# Antibody Fv mutants against a cyanobacterial DUF2808 protein

The binder covered a surface of strands and adjoining loops on a DUF2808 domain-containing protein from Cyanobacteriota, where exposed hydrophobic side chains lay among charged and polar ones. All structures were computed, and each verdict on binding was a prediction from the modeled interface, not a measurement.

Target sequence: MRKTAFICFSTVMVGFSLDVLPSLAQSFFSVPPVKINIHNPQFIEGRKNRTTISVVIPENAGASLRKIVLDQLPNIDTWDWGTQPPRVYTGLYSLRGKGRDGLATAELINDENTLMLSLDPAIDPGEQVNVVMRGFNPDASVYQWRTGLVPDGENPVTYQGPILRLNIYKYPHR

Starting Fv: VH: EVQLVQSGAEVKKPGASVKVSCKASGYYIGDYFIYWVRQAPGQGLEWIGEIYPDFGITNFNEKFKSRATLTVDTSTSTAYLELSSLRSEDTAVYYCARDLSGGYWGQGTLVTVSS VL: DIQMTQSPSSLSASVGDRVTITCKASQNIKDYLAWFQQKPGKAPKGLIRSASTLLSGVPSRFSGSGSGTDFTLTISSLQPEDFATYYCQQSKRTPKTFGQGTKVEIK

Modelled complex:
Amino acid sequence: MRKTAFICFSTVMVGFSLDVLPSLAQSFFSVPPVKINIHNPQFIEGRKNRTTISVVIPENAGASLRKIVLDQLPNIDTWDWGTQPPRVYTGLYSLRGKGRDGLATAELINDENTLMLSLDPAIDPGEQVNVVMRGFNPDASVYQWRTGLVPDGENPVTYQGPILRLNIYKYPHR
Amino acid sequence: EVQLVQSGAEVKKPGASVKVSCKASGYYIGDYFIYWVRQAPGQGLEWIGEIYPDFGITNFNEKFKSRATLTVDTSTSTAYLELSSLRSEDTAVYYCARDLSGGYWGQGTLVTVSS
Amino acid sequence: DIQMTQSPSSLSASVGDRVTITCKASQNIKDYLAWFQQKPGKAPKGLIRSASTLLSGVPSRFSGSGSGTDFTLTISSLQPEDFATYYCQQSKRTPKTFGQGTKVEIK
């Protein structure tokens, strides 16, 4: 049920003018997408990779997913997500990416330790989205990221998700 | 249409601070990094730092890190650069930008530091 | 810090000339390189991102090439509006750094 009048949201009216307060509405996940995974089938340093970020958006999430943010924790090297437009598909993650294409596109911004993936349109509750990037493995180490999920709507409240982790190994000589 | 509008020119004494504002319109300011770049008279471009407020990310050029503060007020859609302990070599035009590759820059703010 | 060195520092050219500006990075930056144009009293304007990707609205006479440490901006047929200062900029590592600039002047 919606409230009908606020101080700051009005134009001039004859008689009784009711201003509506500026929109204080925030967009947030009522049930946050806690299932966030990263997949990288190539684990040798320096090699080309195909890294996939998967997010399961609960049916009762209460908002669509508009943006994924990964912030790399300090390390000896920085993950190269590439500069090419990501591929987006929905459905379960698979090594060959056999889900449904075409429901959304992603804009990639890759700023050293920060990856931002903006989904257009936002992905609705009840979907699993997979975002595939083509880049290069860094030097051998354990890589970790803070995750942020941005809901669609005005004044979004970013959900801080789990830490993601990938291991990269040295090339075995033989 | 995306626009970035900066505050007016400033004249400061050495040792003072300056706070340059950058008001964004046409998009939600929290969606993208805001970059700060300066240019001394007759000189090239120098990156100061950047901020993505909705996830607590700031990155600085080490040269400025101890003296520069970047903030964003999403309720007013305004980014700020504060530079303290000003020196004469800080005289420059200061730019904010959303996209360093070019479509969305502020008009620049001249800061003059002179004794 | 990754240093970006442009050559030449300035050049004189006539309308219709082919102009080539080079940029060398002190470390491998793959294709994380952008080119900017700046006219006096104006903010910089982006031309090229990712070493070779022409930005929307930029004339096709501009092109970029290179990867790793050596990069080139080419203007295939110089126009009167192209007399400006050009900067390269790397975004592979913080701090982001610009070249010292190349001023293109009328001969």

Binder residues are marked HC (heavy chain) or LC (light chain), and all others belong to the target. Numbering runs sequentially along each chain and follows no antibody scheme. Each mutant was built from and compared with the parent, the best design up to that point.

Mutant 1. With I to L at HC position 57 and T to R at LC position 94, the Fv was predicted to bind far worse. In the parent, HC I57 in CDR-H2 rested against target D71 and T114, and LC T94 in CDR-L3 hydrogen-bonded to target E112. The mutant could not be placed reliably. Leucine branches differently and arginine is much longer than threonine, so either may have fitted poorly.

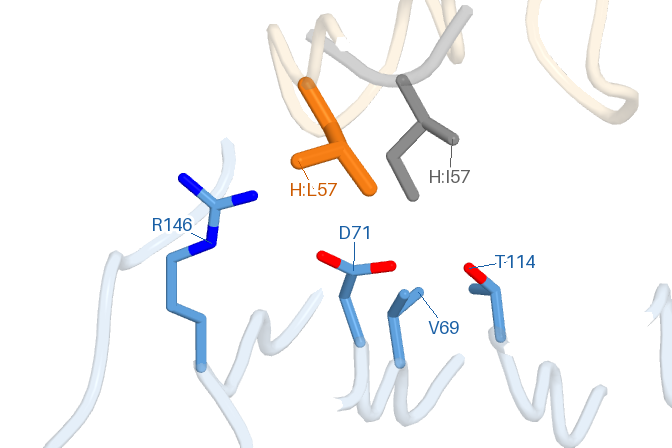
I to L at HC position 57 near target V69, D71, T114 and R146, with the old side chain gray, the new one orange and the target's residues blue. These views use one predicted model apiece and draw its polar contacts as dashes; the description keeps to bonds found in a majority of the models.

Mutant 2. F to L at HC position 55 and Y to R at LC position 32 gave far worse predicted binding. HC F55 in CDR-H2 had lain across target V69, D71, R146, T147, G148, T158 and Q160, with a backbone hydrogen bond to R146. LC Y32 in CDR-L1 had hydrogen-bonded to target D80 and N110 and leaned on T83. No dependable complex emerged, perhaps because neither replacement offered the flat face of a ring.

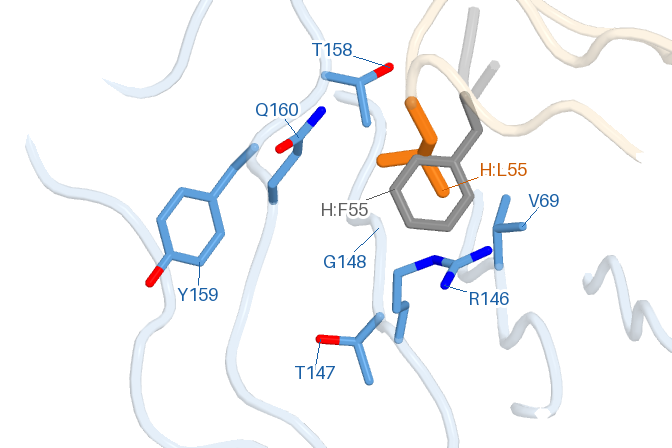
F to L at HC position 55, with target V69, R146, G148, T158 and Q160.

Mutant 3. The combination of F to Y at HC position 55 and R to K at LC position 93 was predicted to bind far worse. LC R93 had formed a salt bridge with target D77, and HC F55 had occupied the patch around target G148. The mutant's placement was too uncertain to show new contacts. Tyrosine's hydroxyl may have lacked room, or the shorter lysine may have missed the salt bridge.

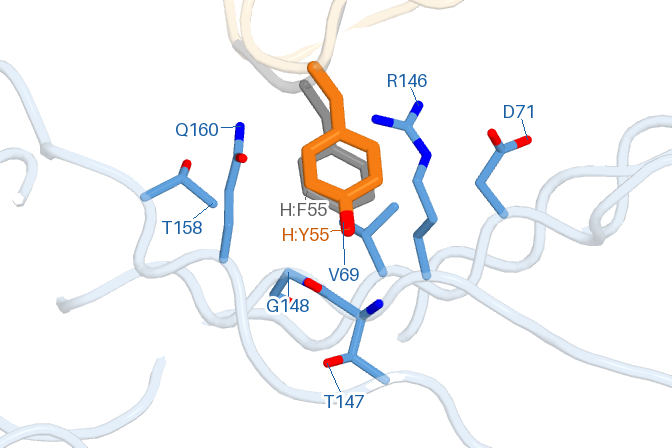
F to Y at HC position 55, with target V69, D71, R146, G148 and Q160.

Mutant 4. D to G at HC position 54, paired with T to N at LC position 94, was predicted to bind better. HC D54 had only grazed target P156 and T158, whereas the glycine made a backbone hydrogen bond to T158. Losing the side chain may have let CDR-H2 settle closer. LC N94 kept the hydrogen bond to target E112 and also lay against that residue. Either mutation could have supplied the gain, and both were carried into the new parent.

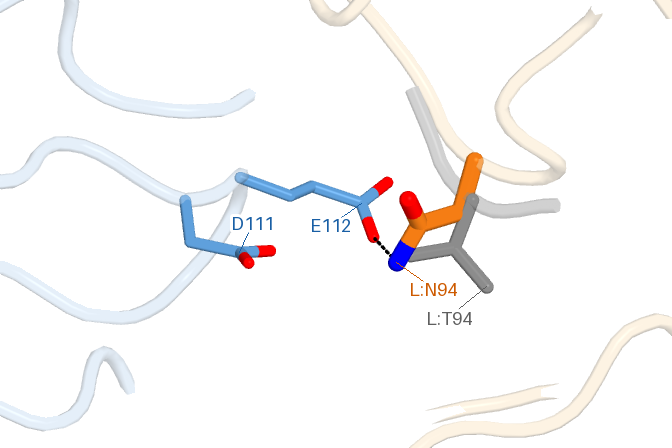
T to N at LC position 94, beside target D111 and E112.

Mutant 5. Predicted binding was better with I to M at HC position 34, T to K at HC position 58, K to R at LC position 30 and R to K at LC position 93. LC R30 kept the salt bridge to target D80 and added contact with F136, plausibly because its broad guanidinium group suits both an acid and an aromatic ring. LC R93 no longer held the target in this parent, and the lysine merely brushed target E112. Neither HC position made lasting contact before or after. The contacts pointed to LC R30, though it was not tested alone, and this mutant became the parent with all four mutations.

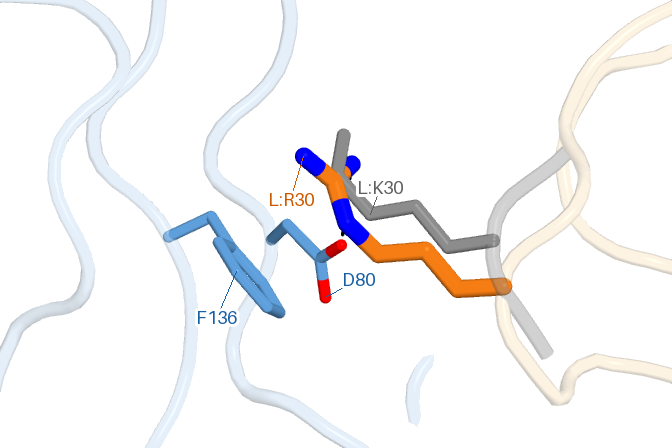
K to R at LC position 30, with target D80 and F136.

Mutant 6. F to L at HC position 33 with Y to F at LC position 32 was predicted to bind far worse. HC F33 in CDR-H1 had covered target D111, T114 and M116, while LC Y32 had hydrogen-bonded to target D80, N110 and the G82 backbone. The Fv moved to another orientation, with HC L33 against target P74 and LC F32 against T78 and E112. Losing the tyrosine hydroxyl, the HC ring or both probably loosened the original arrangement.

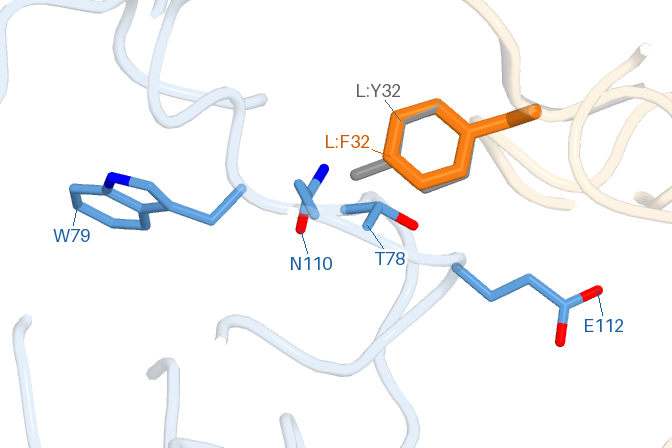
Y to F at LC position 32, parent and mutant superposed, with target T78, W79, N110 and E112.

Mutant 7. Y to W at HC position 28, Y to R at HC position 52, G to T at HC position 54 and Y to N at LC position 32 together made predicted binding far worse. HC Y28 had touched target N155 and P156, HC Y52 had covered V69 and M116, and HC G54 had just skimmed T158. The model found no convincing placement. Arginine seemed ill suited to the hydrophobic pair, and asparagine was probably too short to reproduce the bonds of LC Y32.

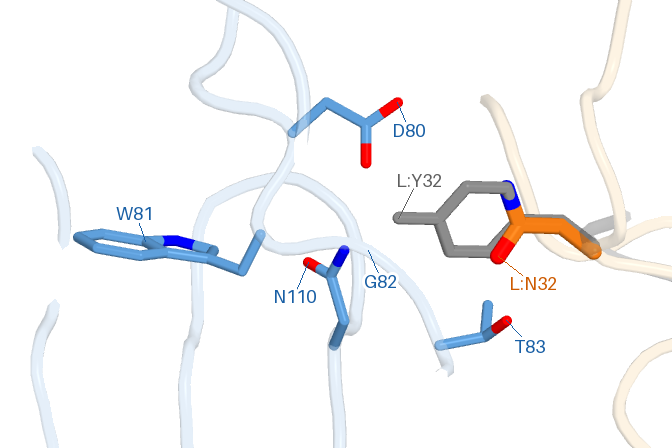
Y to N at LC position 32, overlaid on the parent complex, with target D80, G82, T83 and N110.

Mutant 8. The Fv was predicted to bind far worse with F to K at HC position 33, E to I at HC position 50, R to V at LC position 30 and S to N at LC position 50. It docked differently. HC K33 left the patch around target M116 for a salt bridge with D71 and a hydrogen bond to the Q72 backbone. HC I50 met target P74, and LC N50 traded target T83 for the N110 backbone. LC V30 touched target D80 but could form no salt bridge. HC E50 had sat close to the like-charged target D111, but any relief from removing it was apparently outweighed.

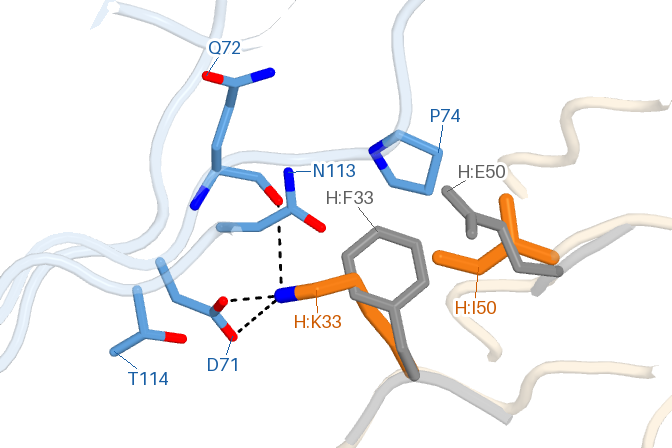
F to K at HC position 33 and E to I at HC position 50, parent and mutant superposed, with target D71, Q72, P74 and T114.

Mutant 9. F to V at HC position 33, E to Y at HC position 50, I to L at HC position 57 and Y to H at LC position 32 led to far worse predicted binding. No trustworthy structure resulted. Valine probably covered less of target T114 and M116 than HC F33 had, and histidine lacked the reach of LC Y32 toward target D80 and N110. The effects at HC positions 50 and 57, formerly near target D111 and D71 respectively, could not be separated out.

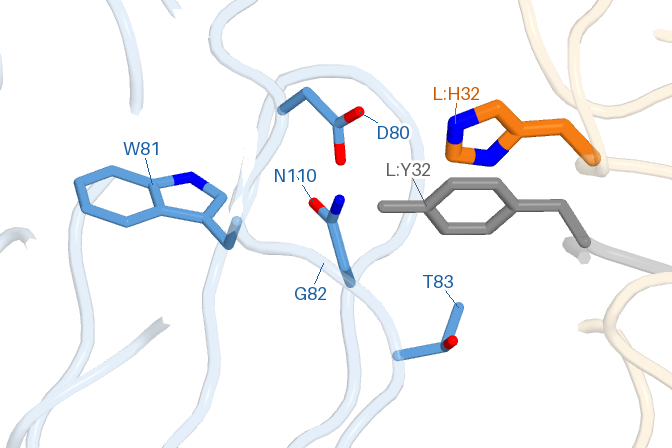
Y to H at LC position 32, with target D80, G82, T83 and N110.

Mutant 10. Binding was predicted to be worse after D to N at HC position 31, Y to L at HC position 52, R to H at LC position 30 and S to N at LC position 50. HC N31 kept the backbone hydrogen bond to target K67 and touched V150, but lost the K67 salt bridge. HC L52 held target M116 but not V69. LC H30 stayed against target F136, with a hydrogen bond replacing the D80 salt bridge, and LC N50 remained on T83. Elsewhere, LC R49 gained a salt bridge to target E107, while HC F55 lost its backbone bond to R146. Weaker charge pairing and reduced hydrophobic cover probably accounted for the decline.

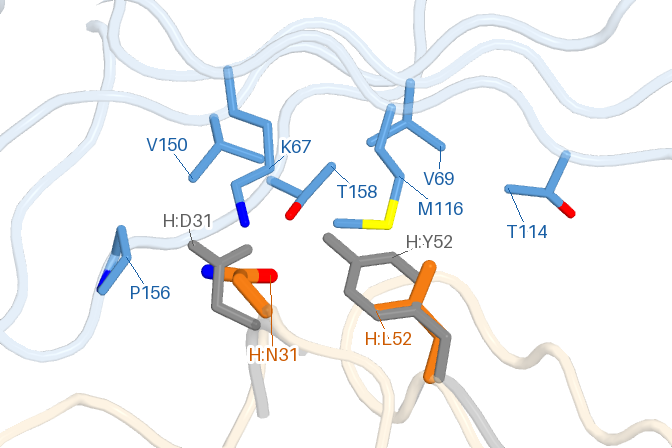
D to N at HC position 31 and Y to L at HC position 52, with target K67, V69, M116 and V150.

Mutant 11. A mutant carrying D to K at HC position 31, F to I at HC position 55, I to K at HC position 57 and Y to R at LC position 32 was predicted to bind far worse. Its position on the target remained unresolved. Lysine replaced the acid that had paired with target K67, inviting repulsion, and the rings of HC F55 and LC Y32 were gone. The new positive side chains might have paired with target D71 and D80, but no benefit appeared.

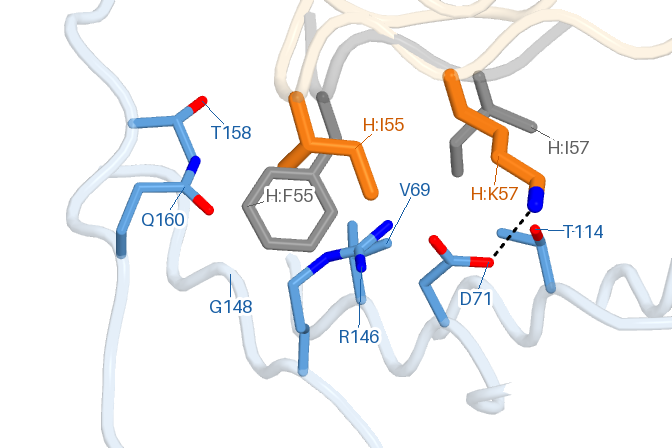
F to I at HC position 55 and I to K at HC position 57, with target V69, D71, T114, R146 and T158.

Mutant 12. Four HC mutations, Y to S at position 35, Y to K at position 52, G to S at position 54 and L to M at position 100, gave far worse predicted binding. HC S35 lost the tyrosine's hydrogen bond to target D111, and HC K52 left V69 and M116 for a salt bridge with D71. In the shifted complex, HC S54 grazed target Q160 instead of T158, and CDR-H3 position 100, previously free, made a backbone hydrogen bond to E112. These polar contacts apparently did not make up for the lost tyrosines.

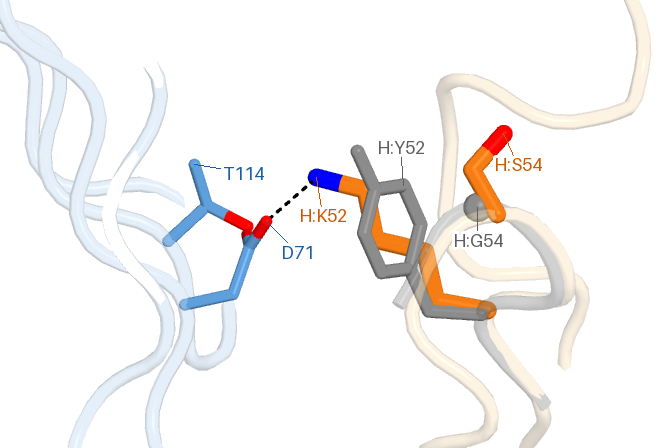
Y to K at HC position 52 and G to S at HC position 54, parent and mutant superposed, with target D71 and T114.

Mutant 13. F to Y at HC position 33, R to I at LC position 30, D to S at LC position 31 and Y to Q at LC position 32 were together predicted to bind far worse. The Fv changed orientation, taking HC Y33 to target P74 and LC Q32 to T78 and E112. LC I30 touched target D80 without charge pairing, and LC S31 lost the aspartate's hydrogen bond to T83. Much of CDR-L1's polar hold on that target loop was gone, which may explain the move.

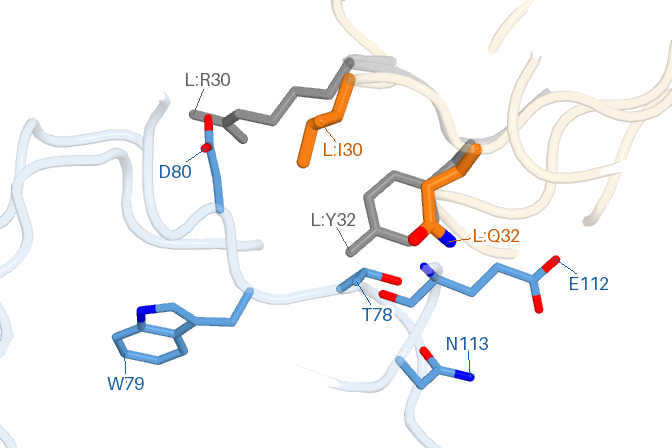
Y to Q at LC position 32 and R to I at LC position 30, parent and mutant superposed, with target T78, D80 and E112.

Mutant 14. With Y to I at HC position 28, F to W at HC position 33, F to Y at HC position 55 and Y to K at LC position 32, predicted binding was far worse. No credible complex was obtained. The mutations altered the rings that had met target P156, M116, G148 and D80, respectively. HC positions 33 and 55 stayed aromatic, so exact shape may have mattered, although the other two mutations could equally have been responsible.

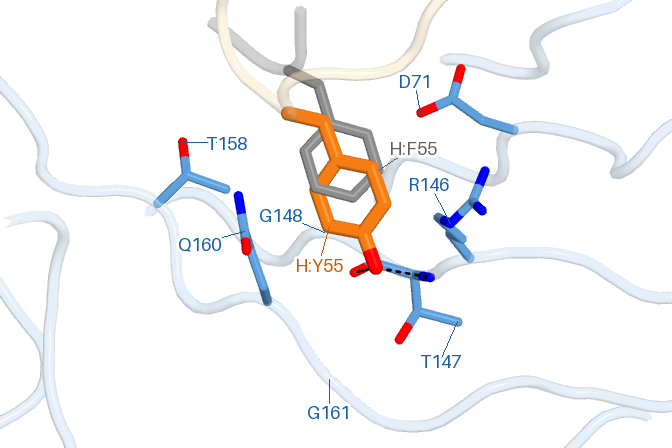
F to Y at HC position 55, with target D71, R146, G148, T158 and Q160.

The best design was mutant 5, which had a confidently modeled interface and was predicted to bind far better than the starting Fv. It carried HC M34, G54 and K58, and LC R30, K93 and N94.

Final Fv: VH: EVQLVQSGAEVKKPGASVKVSCKASGYYIGDYFMYWVRQAPGQGLEWIGEIYPGFGIKNFNEKFKSRATLTVDTSTSTAYLELSSLRSEDTAVYYCARDLSGGYWGQGTLVTVSS VL: DIQMTQSPSSLSASVGDRVTITCKASQNIRDYLAWFQQKPGKAPKGLIRSASTLLSGVPSRFSGSGSGTDFTLTISSLQPEDFATYYCQQSKKNPKTFGQGTKVEIK

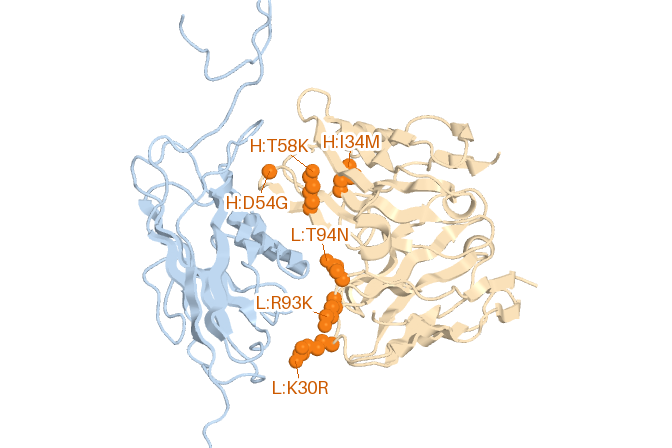
The final complex, with the target pale blue, the binder pale orange and the side chains that differ from the start as orange spheres.

The predictions favored aromatic cover on the target's strands: HC F55 across the patch around G148, HC F33 on T114 and M116, and HC Y52 on V69 and M116, with HC I57 alongside. On the target's D80 loop they favored LC Y32, with both ring and hydroxyl, and arginine at LC position 30. Charged and polar partners completed the interface: HC D31 for target K67, HC Y35 and LC K96 for D111, LC D31 for T83, and LC N94 for E112. Glycine suited HC position 54, next to target T158.

The predictions argued against replacing the central rings, even with close relatives, neutralizing the salt bridges, or trading hydrophobic cover for positive charge aimed at the target's acids. Every mutant combined several mutations, so these preferences remained inferences about individual positions.